# Fitting a nanobody to the helices of a ferritin-like protein

How does a binder grip a helical surface where small greasy patches lie scattered among charged side chains? Covering the patches means taking water away from nearby lysines, aspartates and glutamates, which then need new partners. That is the problem posed by this site on a ferritin-like diiron domain-containing protein.

Target sequence, possibly one domain of the protein: MKDLKGTKTEKNLMEAFAGESQARNKYTYFASKAKKEGYEQIASIFLETAENEKEHAKLHFKKLEGIGNTIDNLKAAAAGENFEWTEMYPRMAKDAREEGFEEIAKMFEGIAEIEKGHEARYQKLLKI

Starting nanobody: QVKLEESGGGLVQAGGSLRLSCAASERTFSYYNMAWFRQAPGAEREFVAVIRSNGGKTYYADSVKGRFTISRDNAKVTVYLQMNNLKREDTAVYFCAVSPGSAIISGPEFFNYWGQGTQVTVSS

The two are predicted to dock like this:
């Protein structure tokens, strides 16, 4: 198999994975709104489409070799959660506060605390 | 929080060799994919090599295949780049970078932590 590293195809696969992952999430929120408004068939269609987008995202992620064995995936998840609560969300909260978005800053800080708990949970599983 | 420090750069004649080192501060170093990038004056950072967190599968840019070898020593919390048969076009600042994700992606925008860089200059 030809090596993907440094190719437009590698970048396109990651872009597609991200876009399909976002669409999947958005469609579940659209379905919830449609259901509250009494449009059950439309809500069902959004959910069905969201499931398709999840499967498309998985195809792209597999081509990027994103799924290893369970131990590898736990390590990747723990590292990702650690980055989010130690670097990403604190930086985002600082930026939001400096720009005057105090409620958004507090939201980022609250989510960071949740991600810290997620990392701790993954680390505990790695010790079994 | 991962801090990365590169070393081993310097001036070398074409055809020569250098070994770059990148020391990391984080004990869960084995959880990260590790990469080297380089940046020539006036150019964008370009991918050089990457080694996976889980057993060392490696990937190289075509321009360095067969000449460069990436390796890691998790006990020493260090990644290396052995550069052989150096050419003038290898002249650049070399950066160590890490990604906590499971996928191996060569774009610099997908790496979370970066070192300060070490200069490699290849003369005639």
């Amino acid at each position: 198999m030809k090596d993907l590293k440094g190719t437009k195809t590698e970048k396109n696969l990651m872009e597609a994975f991200a876009g399909e992952s976002q669409a999947r999430n958005k469609y579940t929120y659209f379905a919830s709104k449609a259901k509250k408004e009494g449009y059950e068939q439309i809500a069902s269609i959004f959910l069905e489409t969201a499931e398709n987008e999840k499967e498309h995202a998985k195809l792209h992620f597999k081509k990027l070799e994103g799924i290893g064995n369970t131990i590898d995936n736990l390590k990747a998840a723990a590292a990702g959660e650690n980055f989010e609560w130690t670097e990403m969300y604190p930086r985002m909260a600082k930026d939001a506060r400096e720009e005057g978005f105090e409620e958004i800053a507090k939201m980022f800080e609250g989510i960071a605390e949740i991600e810290k708990g997620h990392e701790a949970r993954y680390q505990k599983l790695l010790k079994i | 929080q991962v801090k990365l420090e590169e070393s081993g750069g310097g001036l070398v004649q074409a055809g020569g060799s250098l070994r770059l080192s990148c020391a990391a501060s984080e004990r869960t170093f084995s959880y990260y994919n590790m990469a080297w990038f380089r940046q020539a004056p006036g150019a964008e950072r370009e991918f050089v090599a990457v080694i996976r967190s889980n057993g060392g599968k490696t990937y190289y840019a075509d321009s360095v295949k067969g000449r460069f070898t990436i390796s890691r020593d998790n006990a020493k919390v260090t990644v290396y780049l052995q550069m052989n048969n150096l050419k003038r076009e290898d002249t650049a600042v070399y950066f160590c970078a890490v990604s906590p994700g499971s996928a191996i992606i060569s774009g610099p925008e997908f790496f979370n932590y970066w070192g300060q860089g070490t200069q490699v200059t290849v003369s005639s």

Every structure and every effect on binding described here is a computer's prediction, not a measurement. Numbering runs sequentially along each chain, without an antibody scheme.

At the start, the nanobody's CDR1 loop lies against target Ala78, Ala79 and Gln123, while CDR2 meets target Glu65 and Asp72. CDR3 spans the target from Lys5 and Met14 to Phe83.

A script makes each mutant from the best design so far, called the parent sequence. Substituted residues always belong to the binder, and the partners they touch belong to the target.

## 1. p.Thr28Tyr + p.Tyr31Arg + p.Tyr32His + p.Tyr113Ala

Binder Tyr31 rests against Lys75, Ala78, Gln123 and Leu126, and hydrogen-bonds to Gln123. Thr28 grazes Gln123, Tyr32 covers Ala79, and Tyr113 meets Phe83 and Glu87.

With these substitutions installed, the nanobody is predicted to be a far inferior binder. It has no reliable placement on the target. Losing three interface tyrosines is a plausible cause, though none can be singled out.

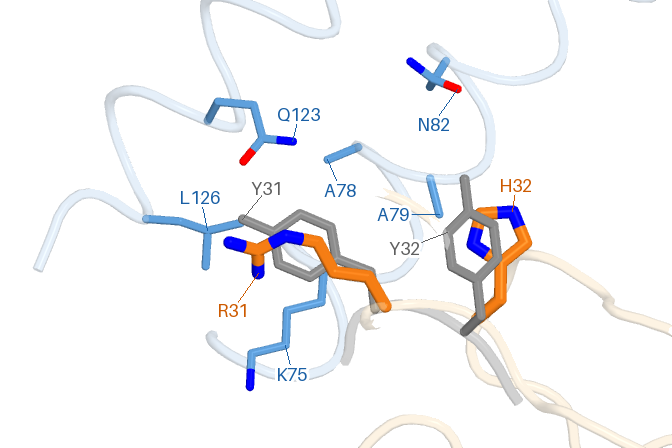
Close-up of p.Tyr31Arg + p.Tyr32His near target Lys75, Ala79 and Gln123, with old side chains gray, new ones orange and target residues blue. The close-ups each come from a single predicted structure, whose polar contacts are dashed; the discussion ignores those that don't recur across predictions.

## 2. p.Tyr31Arg + p.Tyr32Ser

This mutant changes only binder Tyr31, which bridges Ala78 and Gln123, and Tyr32, which sits over Ala79.

Introducing the pair sharply decreases predicted affinity. The binding arrangement is again uncertain. Alanines leave shallow spaces on a helix, and aromatic rings probably cover them better than this polar pair does.

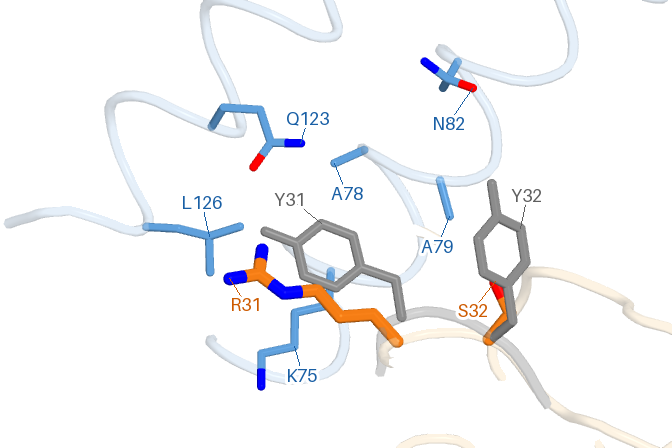
The p.Tyr31Arg + p.Tyr32Ser mutant overlaid on the parent's pose, beside target Ala78, Ala79 and Gln123.

## 3. p.Ile105Leu

Binder Ile105, in CDR3, leans on Glu10 and Met14.

Once p.Ile105Leu is in the sequence, computed affinity is much higher. Leucine keeps Met14 and trades Glu10 for Leu64. The two side chains are isomers, so shape is the likely explanation: branching one carbon farther from the backbone seems to suit this hydrophobic patch. This mutant becomes the parent sequence.

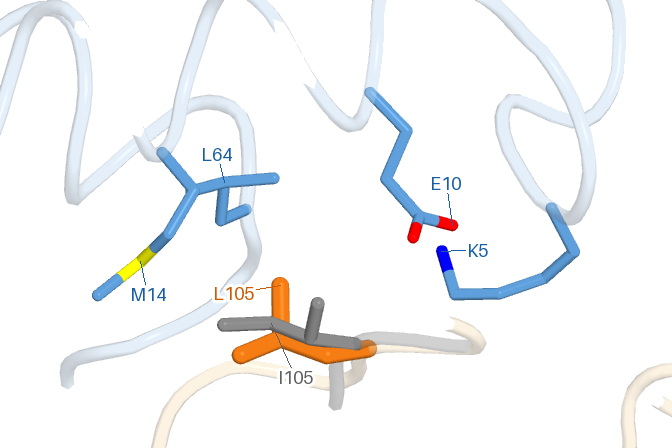
Close-up of p.Ile105Leu among target Lys5, Glu10, Met14 and Leu64.

## 4. p.Ile104Leu + p.Phe110Tyr

Binder Ile104 touches Lys5, and its backbone hydrogen-bonds to Lys5 and Leu64. Phe110 lies against Met14.

With both installed, the model predicts a superior binder. The new residues keep the same contacts, while binder Val50 gains Lys5, Tyr59 settles against Glu65, and Leu105 reaches Glu10. A small adjustment across the interface may explain the gain. Both substitutions are carried forward, their separate contributions unknown.

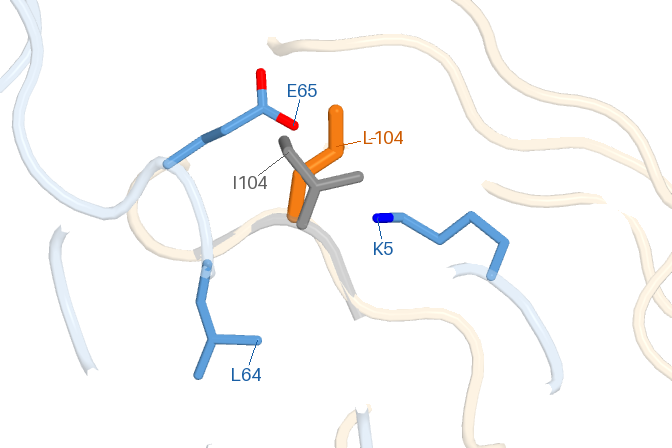
Close-up of p.Ile104Leu with target Lys5, Leu64 and Glu65.

## 5. p.Arg52Tyr

Binder Arg52, in CDR2, forms a salt bridge with Glu65 and hydrogen-bonds to its backbone.

Introducing p.Arg52Tyr greatly decreases predicted affinity. The tyrosine lies against Lys5 instead, and binder Asn54 shifts its hydrogen bond from Asp72 to the Glu65 backbone. New CDR1 contacts with Asn82 do not compensate. A neutral ring apparently cannot replace a positive charge beside these acids.

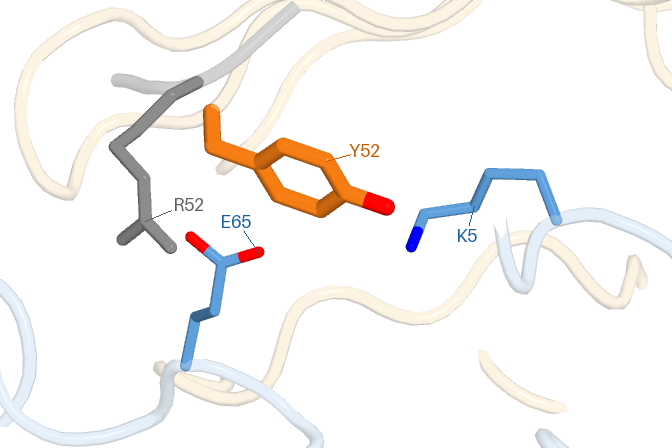
Close-up of p.Arg52Tyr with target Lys5 and Glu65.

## 6. p.Tyr59Arg + p.Leu105Phe

Binder Tyr59 touches Asp3, Lys5 and Glu65, hydrogen-bonding to the last. Leu105 sits against Glu10 and Leu64.

Once these substitutions are present, expected affinity is far lower. No dependable complex emerges. Arginine might be repelled by target Lys5, or phenylalanine might be too bulky for the leucine's place.

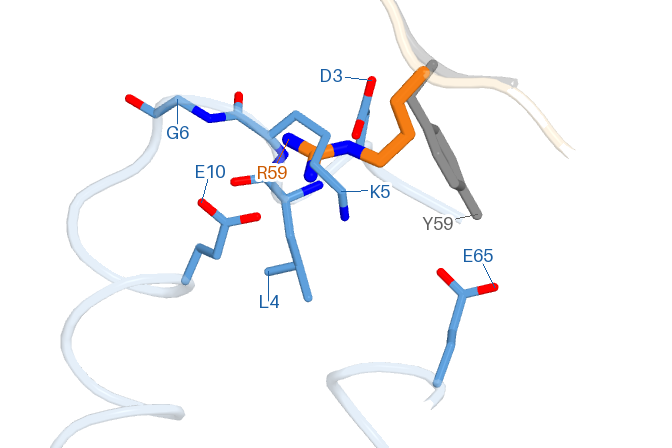
The p.Tyr59Arg substitution overlaid on the parent's pose, near target Asp3, Lys5 and Glu65.

## 7. p.Ser102Asn + p.Leu105Gln

In CDR3, Ser102 rests on Gly66, while Leu105 contacts Glu10 and Leu64.

With this pair installed, the nanobody is modelled as a much poorer binder. Asn102 adds hydrogen bonds to Asn73 and the Gly66 backbone, but Gln105 touches only Met14. Placing an amide on a hydrophobic patch may cost more than those bonds return.

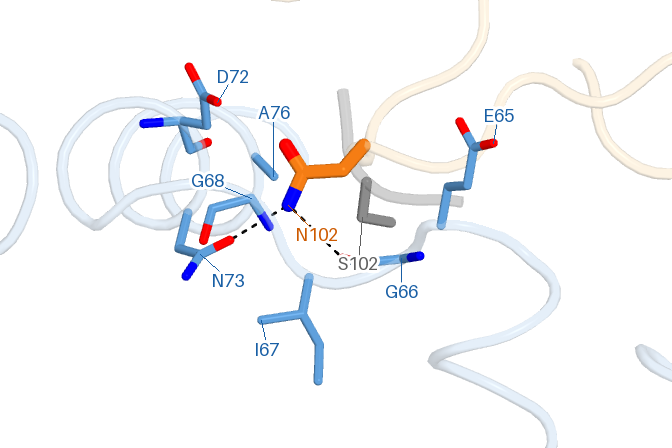
Close-up of p.Ser102Asn near target Gly66, Asp72 and Asn73.

## 8. p.Tyr59Gln + p.Asn112Glu

Binder Tyr59 spans Asp3, Lys5 and its hydrogen-bond partner Glu65. Asn112 touches Phe83.

Introducing these substitutions decreases computed affinity steeply. Gln59 retains only Lys5, whereas Glu112 still meets Phe83. The missing ring and its bond to Glu65 are the likelier cause, although the added negative charge could contribute.

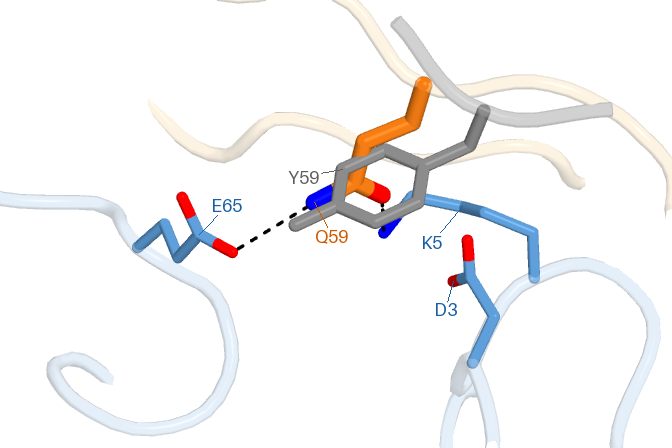
Close-up of p.Tyr59Gln with target Asp3, Lys5 and Glu65.

## 9. p.Gly107Asp + p.Asn112Arg

Binder Gly107 only brushes Glu10, and Asn112 lies against Phe83.

Once both substitutions are in the sequence, predicted affinity is lower. Asp107 makes a salt bridge to Lys11 and Arg112 keeps Phe83, but binder Leu105 loses Leu64. The new ion pair may be worth less than the disturbed hydrophobic contact.

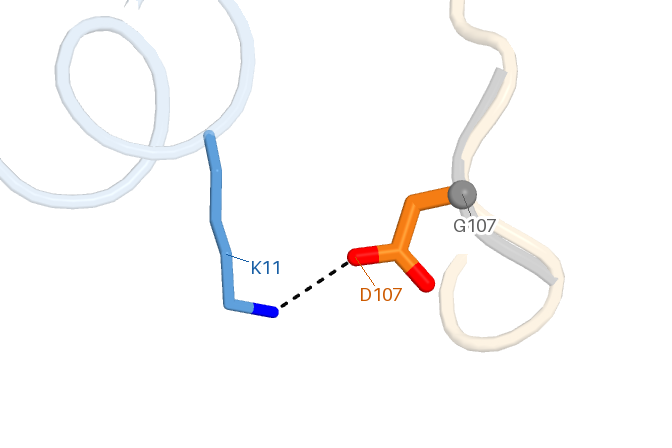
Close-up of p.Gly107Asp with target Lys11.

## 10. p.Ser30Tyr

Binder Ser30, in CDR1, makes glancing contact with Lys75.

With p.Ser30Tyr installed, the prediction is a far inferior binder. The ring engages Lys75 no better. Elsewhere, binder Val50 and Tyr59 lose packing, and Leu104 loses its backbone hydrogen bond to Leu64. Extra bulk might shift the whole nanobody, but local contacts do not explain so large a drop.

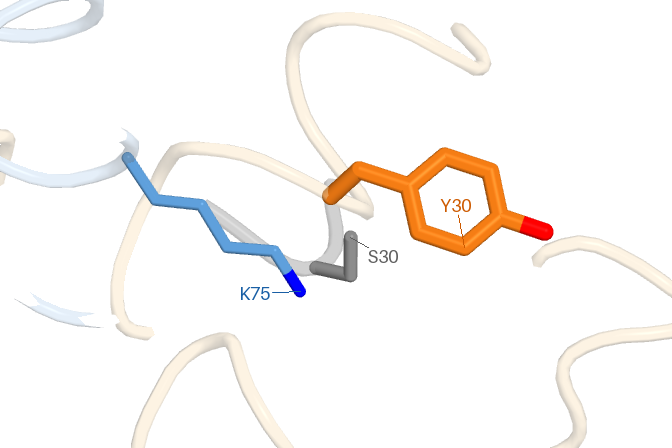
Close-up of p.Ser30Tyr with target Lys75.

## 11. p.Tyr32Val + p.Arg52Phe + p.Asn54Ile + p.Gly101Ala

Binder Arg52 pairs with Glu65, and Asn54 hydrogen-bonds to Asp72. Tyr32 covers Ala79, and Gly101 skims Ala76.

Introducing this set greatly decreases modelled affinity. The nanobody finds no convincing position. One likely problem is that the target's acids are offered hydrocarbon in place of polar partners.

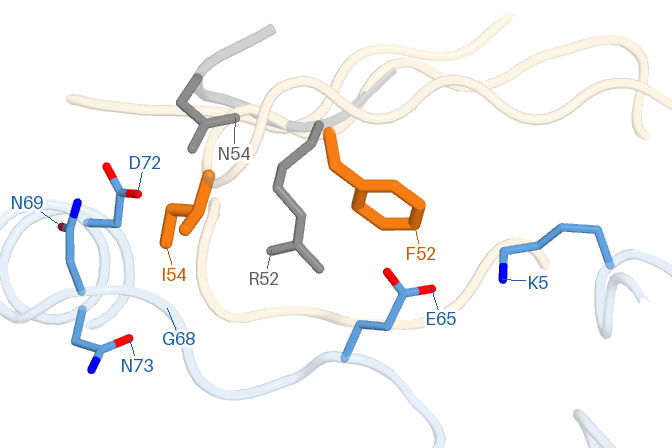
The p.Arg52Phe + p.Asn54Ile substitutions overlaid on the parent's pose, near target Glu65 and Asp72.

## 12. p.Tyr32Phe + p.Ser102Ala + p.Ser106Asp + p.Asn112Lys

Binder Ser106 touches Lys5, hydrogen-bonds to the Gly6 backbone, and holds Glu10 through both backbone and side chain. Tyr32, Ser102 and Asn112 meet Ala79, Gly66 and Phe83, respectively.

Once these substitutions are in, computed affinity is far lower. The complex is too uncertain to read contacts from. Repulsion between Asp106 and target Glu10 is a reasonable suspect, though this mutant does not isolate it.

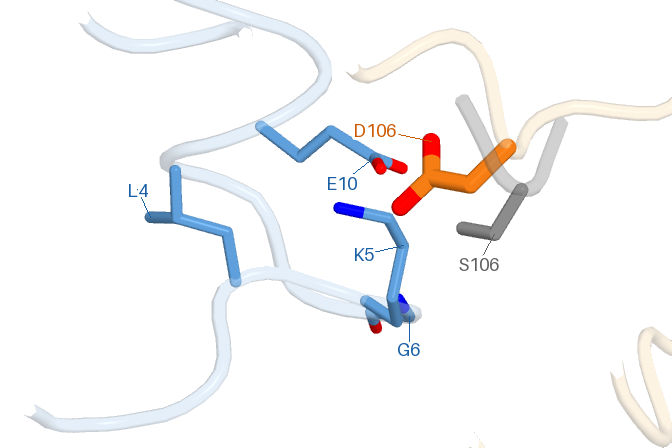
The p.Ser106Asp substitution overlaid on the parent's pose, beside target Lys5, Gly6 and Glu10.

## 13. p.Ser30Trp + p.Gly107Asn

Binder Ser30 and Gly107 sit at the fringe, just reaching Lys75 and Glu10, respectively.

With both substitutions installed, the nanobody is expected to be an inferior binder. Trp30 lies against Lys75 and Ile128, while Asn107 grazes Glu10 and Lys11. CDR1 gains hydrogen bonds, but its Tyr31 stops packing against Gln123 and Leu126. The large ring may win its contacts at its neighbour's expense.

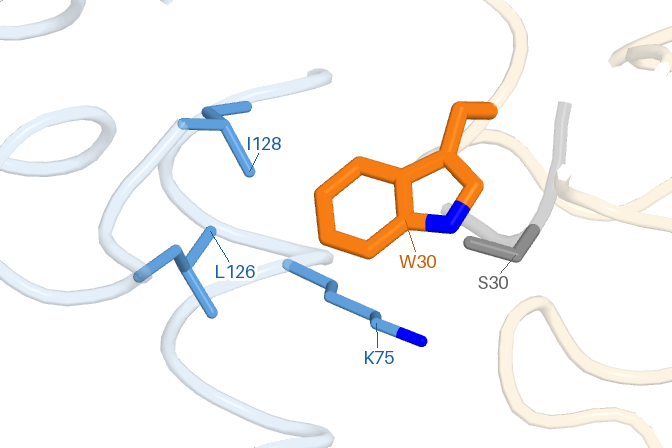
Close-up of p.Ser30Trp with target Lys75, Leu126 and Ile128.

## 14. p.Tyr32Met + p.Leu105Phe + p.Ser106Asp + p.Tyr110Phe

In the parent sequence, Tyr32 covers Ala79, Leu105 meets Glu10 and Leu64, Ser106 hydrogen-bonds to Gly6 and Glu10, and Tyr110 touches Met14.

Introducing these substitutions sharply decreases predicted affinity. No trustworthy binding geometry results. Earlier parent sequences tolerate Phe110, so suspicion falls on the other changes, particularly an aspartate facing target Glu10.

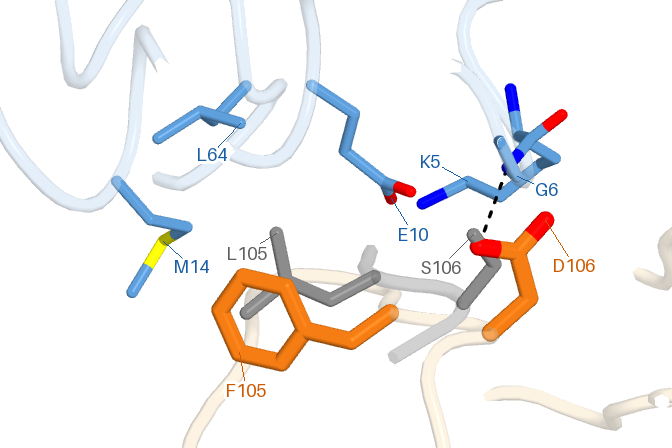
Close-up of p.Leu105Phe + p.Ser106Asp near target Glu10, Met14 and Leu64.

## 15. p.Asn54Arg + p.Ser102Gly + p.Leu105Ala + p.Ser106Glu

Binder Asn54 hydrogen-bonds to Asp72, and Ser102 touches Gly66. Leu105 and Ser106 both engage Glu10, with the leucine also reaching Leu64.

Once this set is in the sequence, modelled affinity is much lower. The nanobody's placement is unresolved. Alanine probably leaves the hydrophobic patch underfilled, and glutamate could again set acid against acid.

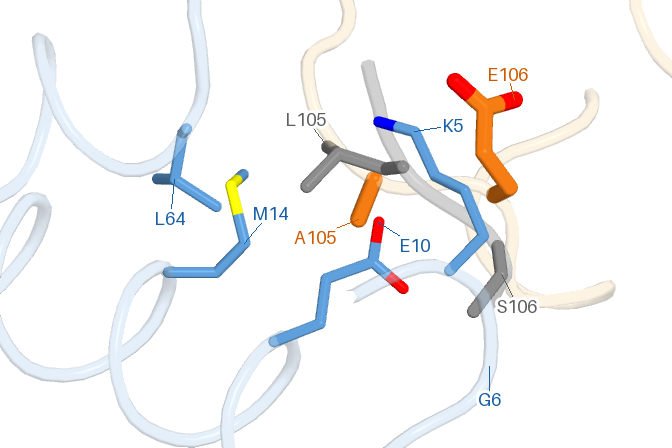
Close-up of p.Leu105Ala + p.Ser106Glu near target Gly6, Glu10 and Leu64.

## 16. p.Ser30Arg + p.Tyr31Met + p.Arg52Tyr + p.Tyr113Trp

Binder Ser30 brushes Lys75, and Tyr31 stretches from Lys75, Ala78 and Ala79 to Gln123 and Leu126. Arg52 pairs with Glu65, while Tyr113 contacts Phe83 and Glu87.

With these substitutions installed, the computation gives a far inferior binder. Trp113 keeps its partners, but Arg30 finds no lasting one, Met31 touches only Ala79 and Asn82, and Tyr52 scarcely reaches Lys5. Since p.Arg52Tyr is very costly alone, it could account for much of this.

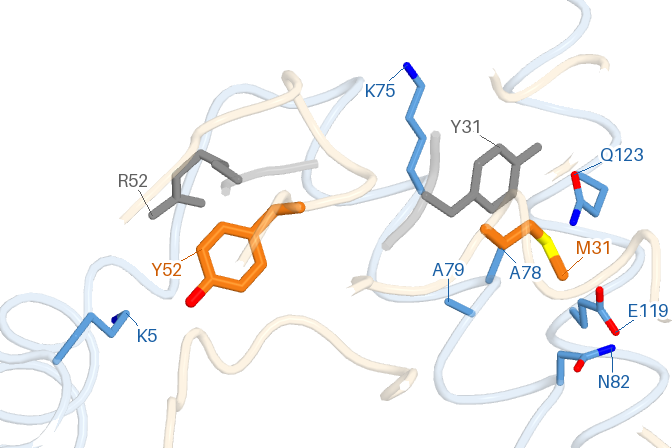
Close-up of p.Tyr31Met + p.Arg52Tyr with target Lys5, Ala79, Asn82 and Gln123.

## 17. p.Asn54Thr + p.Gly56Ser + p.Pro100Ala + p.Ser102Ala

Binder Asn54 hydrogen-bonds to Asp72, and Gly56 has no regular partner. Pro100 rests on Ala79 and Gly80, and Ser102 on Gly66.

Introducing these substitutions increases predicted affinity. Thr54 keeps the Asp72 bond and nestles against Ile71, Asp72 and Lys75, while Ser56 grazes Asp72. Ala100 touches Ala79 and Phe83, Ala102 adds Phe61, and binder Tyr32 gains hydrogen bonds to Asn82 and the Phe83 backbone.

Small, methyl-bearing side chains seem to fit these nonpolar spots, though no single substitution can take the credit. All four enter the parent sequence.

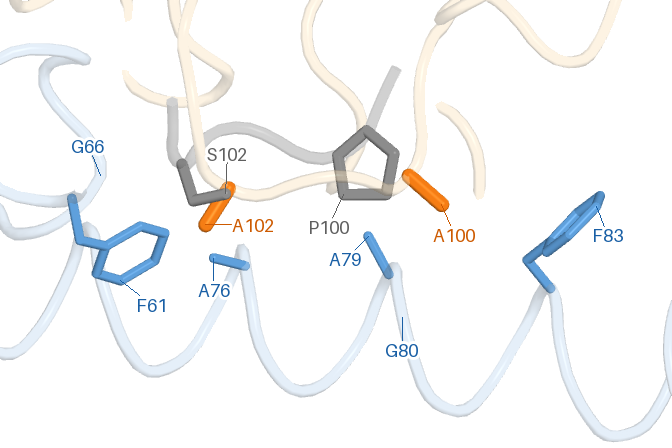
Close-up of p.Pro100Ala + p.Ser102Ala with target Phe61, Gly66, Ala79 and Phe83.

## 18. p.Arg52Lys + p.Ala100Gly

Binder Arg52 now forms salt bridges with both Glu65 and Asp72, and still bonds to the Glu65 backbone. Ala100 contacts Ala79 and Phe83.

Once both substitutions are present, computed affinity is lower. Lys52 holds only Asp72, and Gly100 merely skims Ala76, Ala79 and Gly80. Lysine may lack the breadth of arginine's forked tip, and the missing methyl group may matter too.

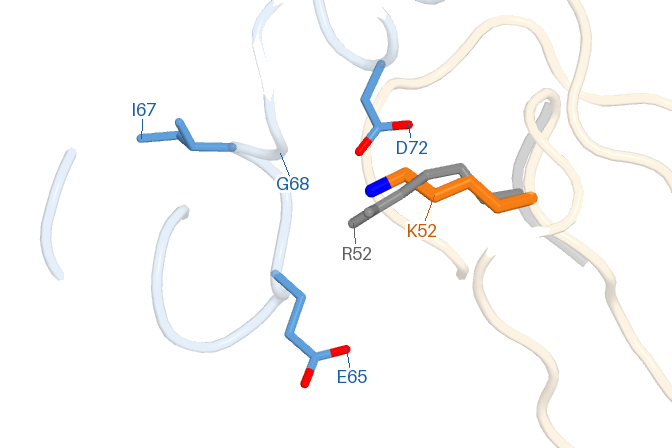
Close-up of p.Arg52Lys with target Glu65, Ile67, Gly68 and Asp72.

## What this target wants from a binder

The best design is mutant 17, predicted to bind far better than the starting nanobody. It carries p.Asn54Thr + p.Gly56Ser + p.Pro100Ala + p.Ser102Ala + p.Ile104Leu + p.Ile105Leu + p.Phe110Tyr.

Final sequence: QVKLEESGGGLVQAGGSLRLSCAASERTFSYYNMAWFRQAPGAEREFVAVIRSTGSKTYYADSVKGRFTISRDNAKVTVYLQMNNLKREDTAVYFCAVSAGAALLSGPEYFNYWGQGTQVTVSS

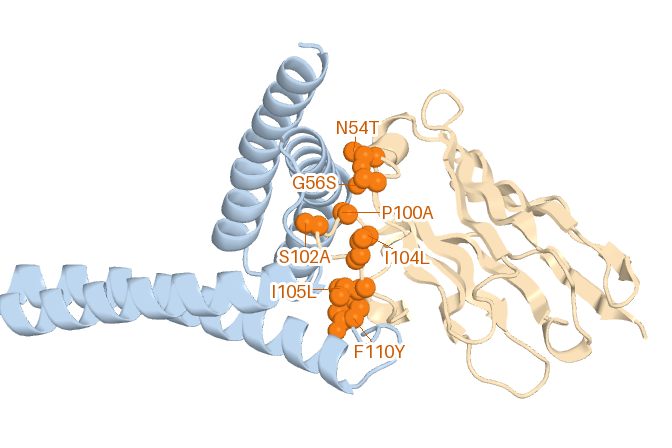
The final complex, with the target pale blue, the binder pale orange and side chains that differ from the start as orange spheres.

The predictions favor modest changes in shape around preserved polar contacts. The clearest gain is leucine at binder position 105, against target Met14 and Leu64. The favored design also has alanines at binder positions 100 and 102 beside target Phe83 and Phe61, Thr54 at target Asp72, and Leu104 and Tyr110 in CDR3, though these are supported only in combination.

On the polar side, they favor keeping binder Arg52 between target Glu65 and Asp72, Tyr59 bonded to target Glu65, and a small, neutral Ser106 at target Gly6 and Glu10. The rings of binder Tyr31 and Tyr32 appear suited to the shallow surface around target Ala78 and Ala79.

The predictions disfavor replacing binder Arg52 or adding bulk at position 30. Less directly, they argue against acids at binder position 106 and against aromatic, polar or tiny side chains at 105. On this surface, an extra hydrogen bond or salt bridge seems a poor trade when it comes with the loss of existing packing.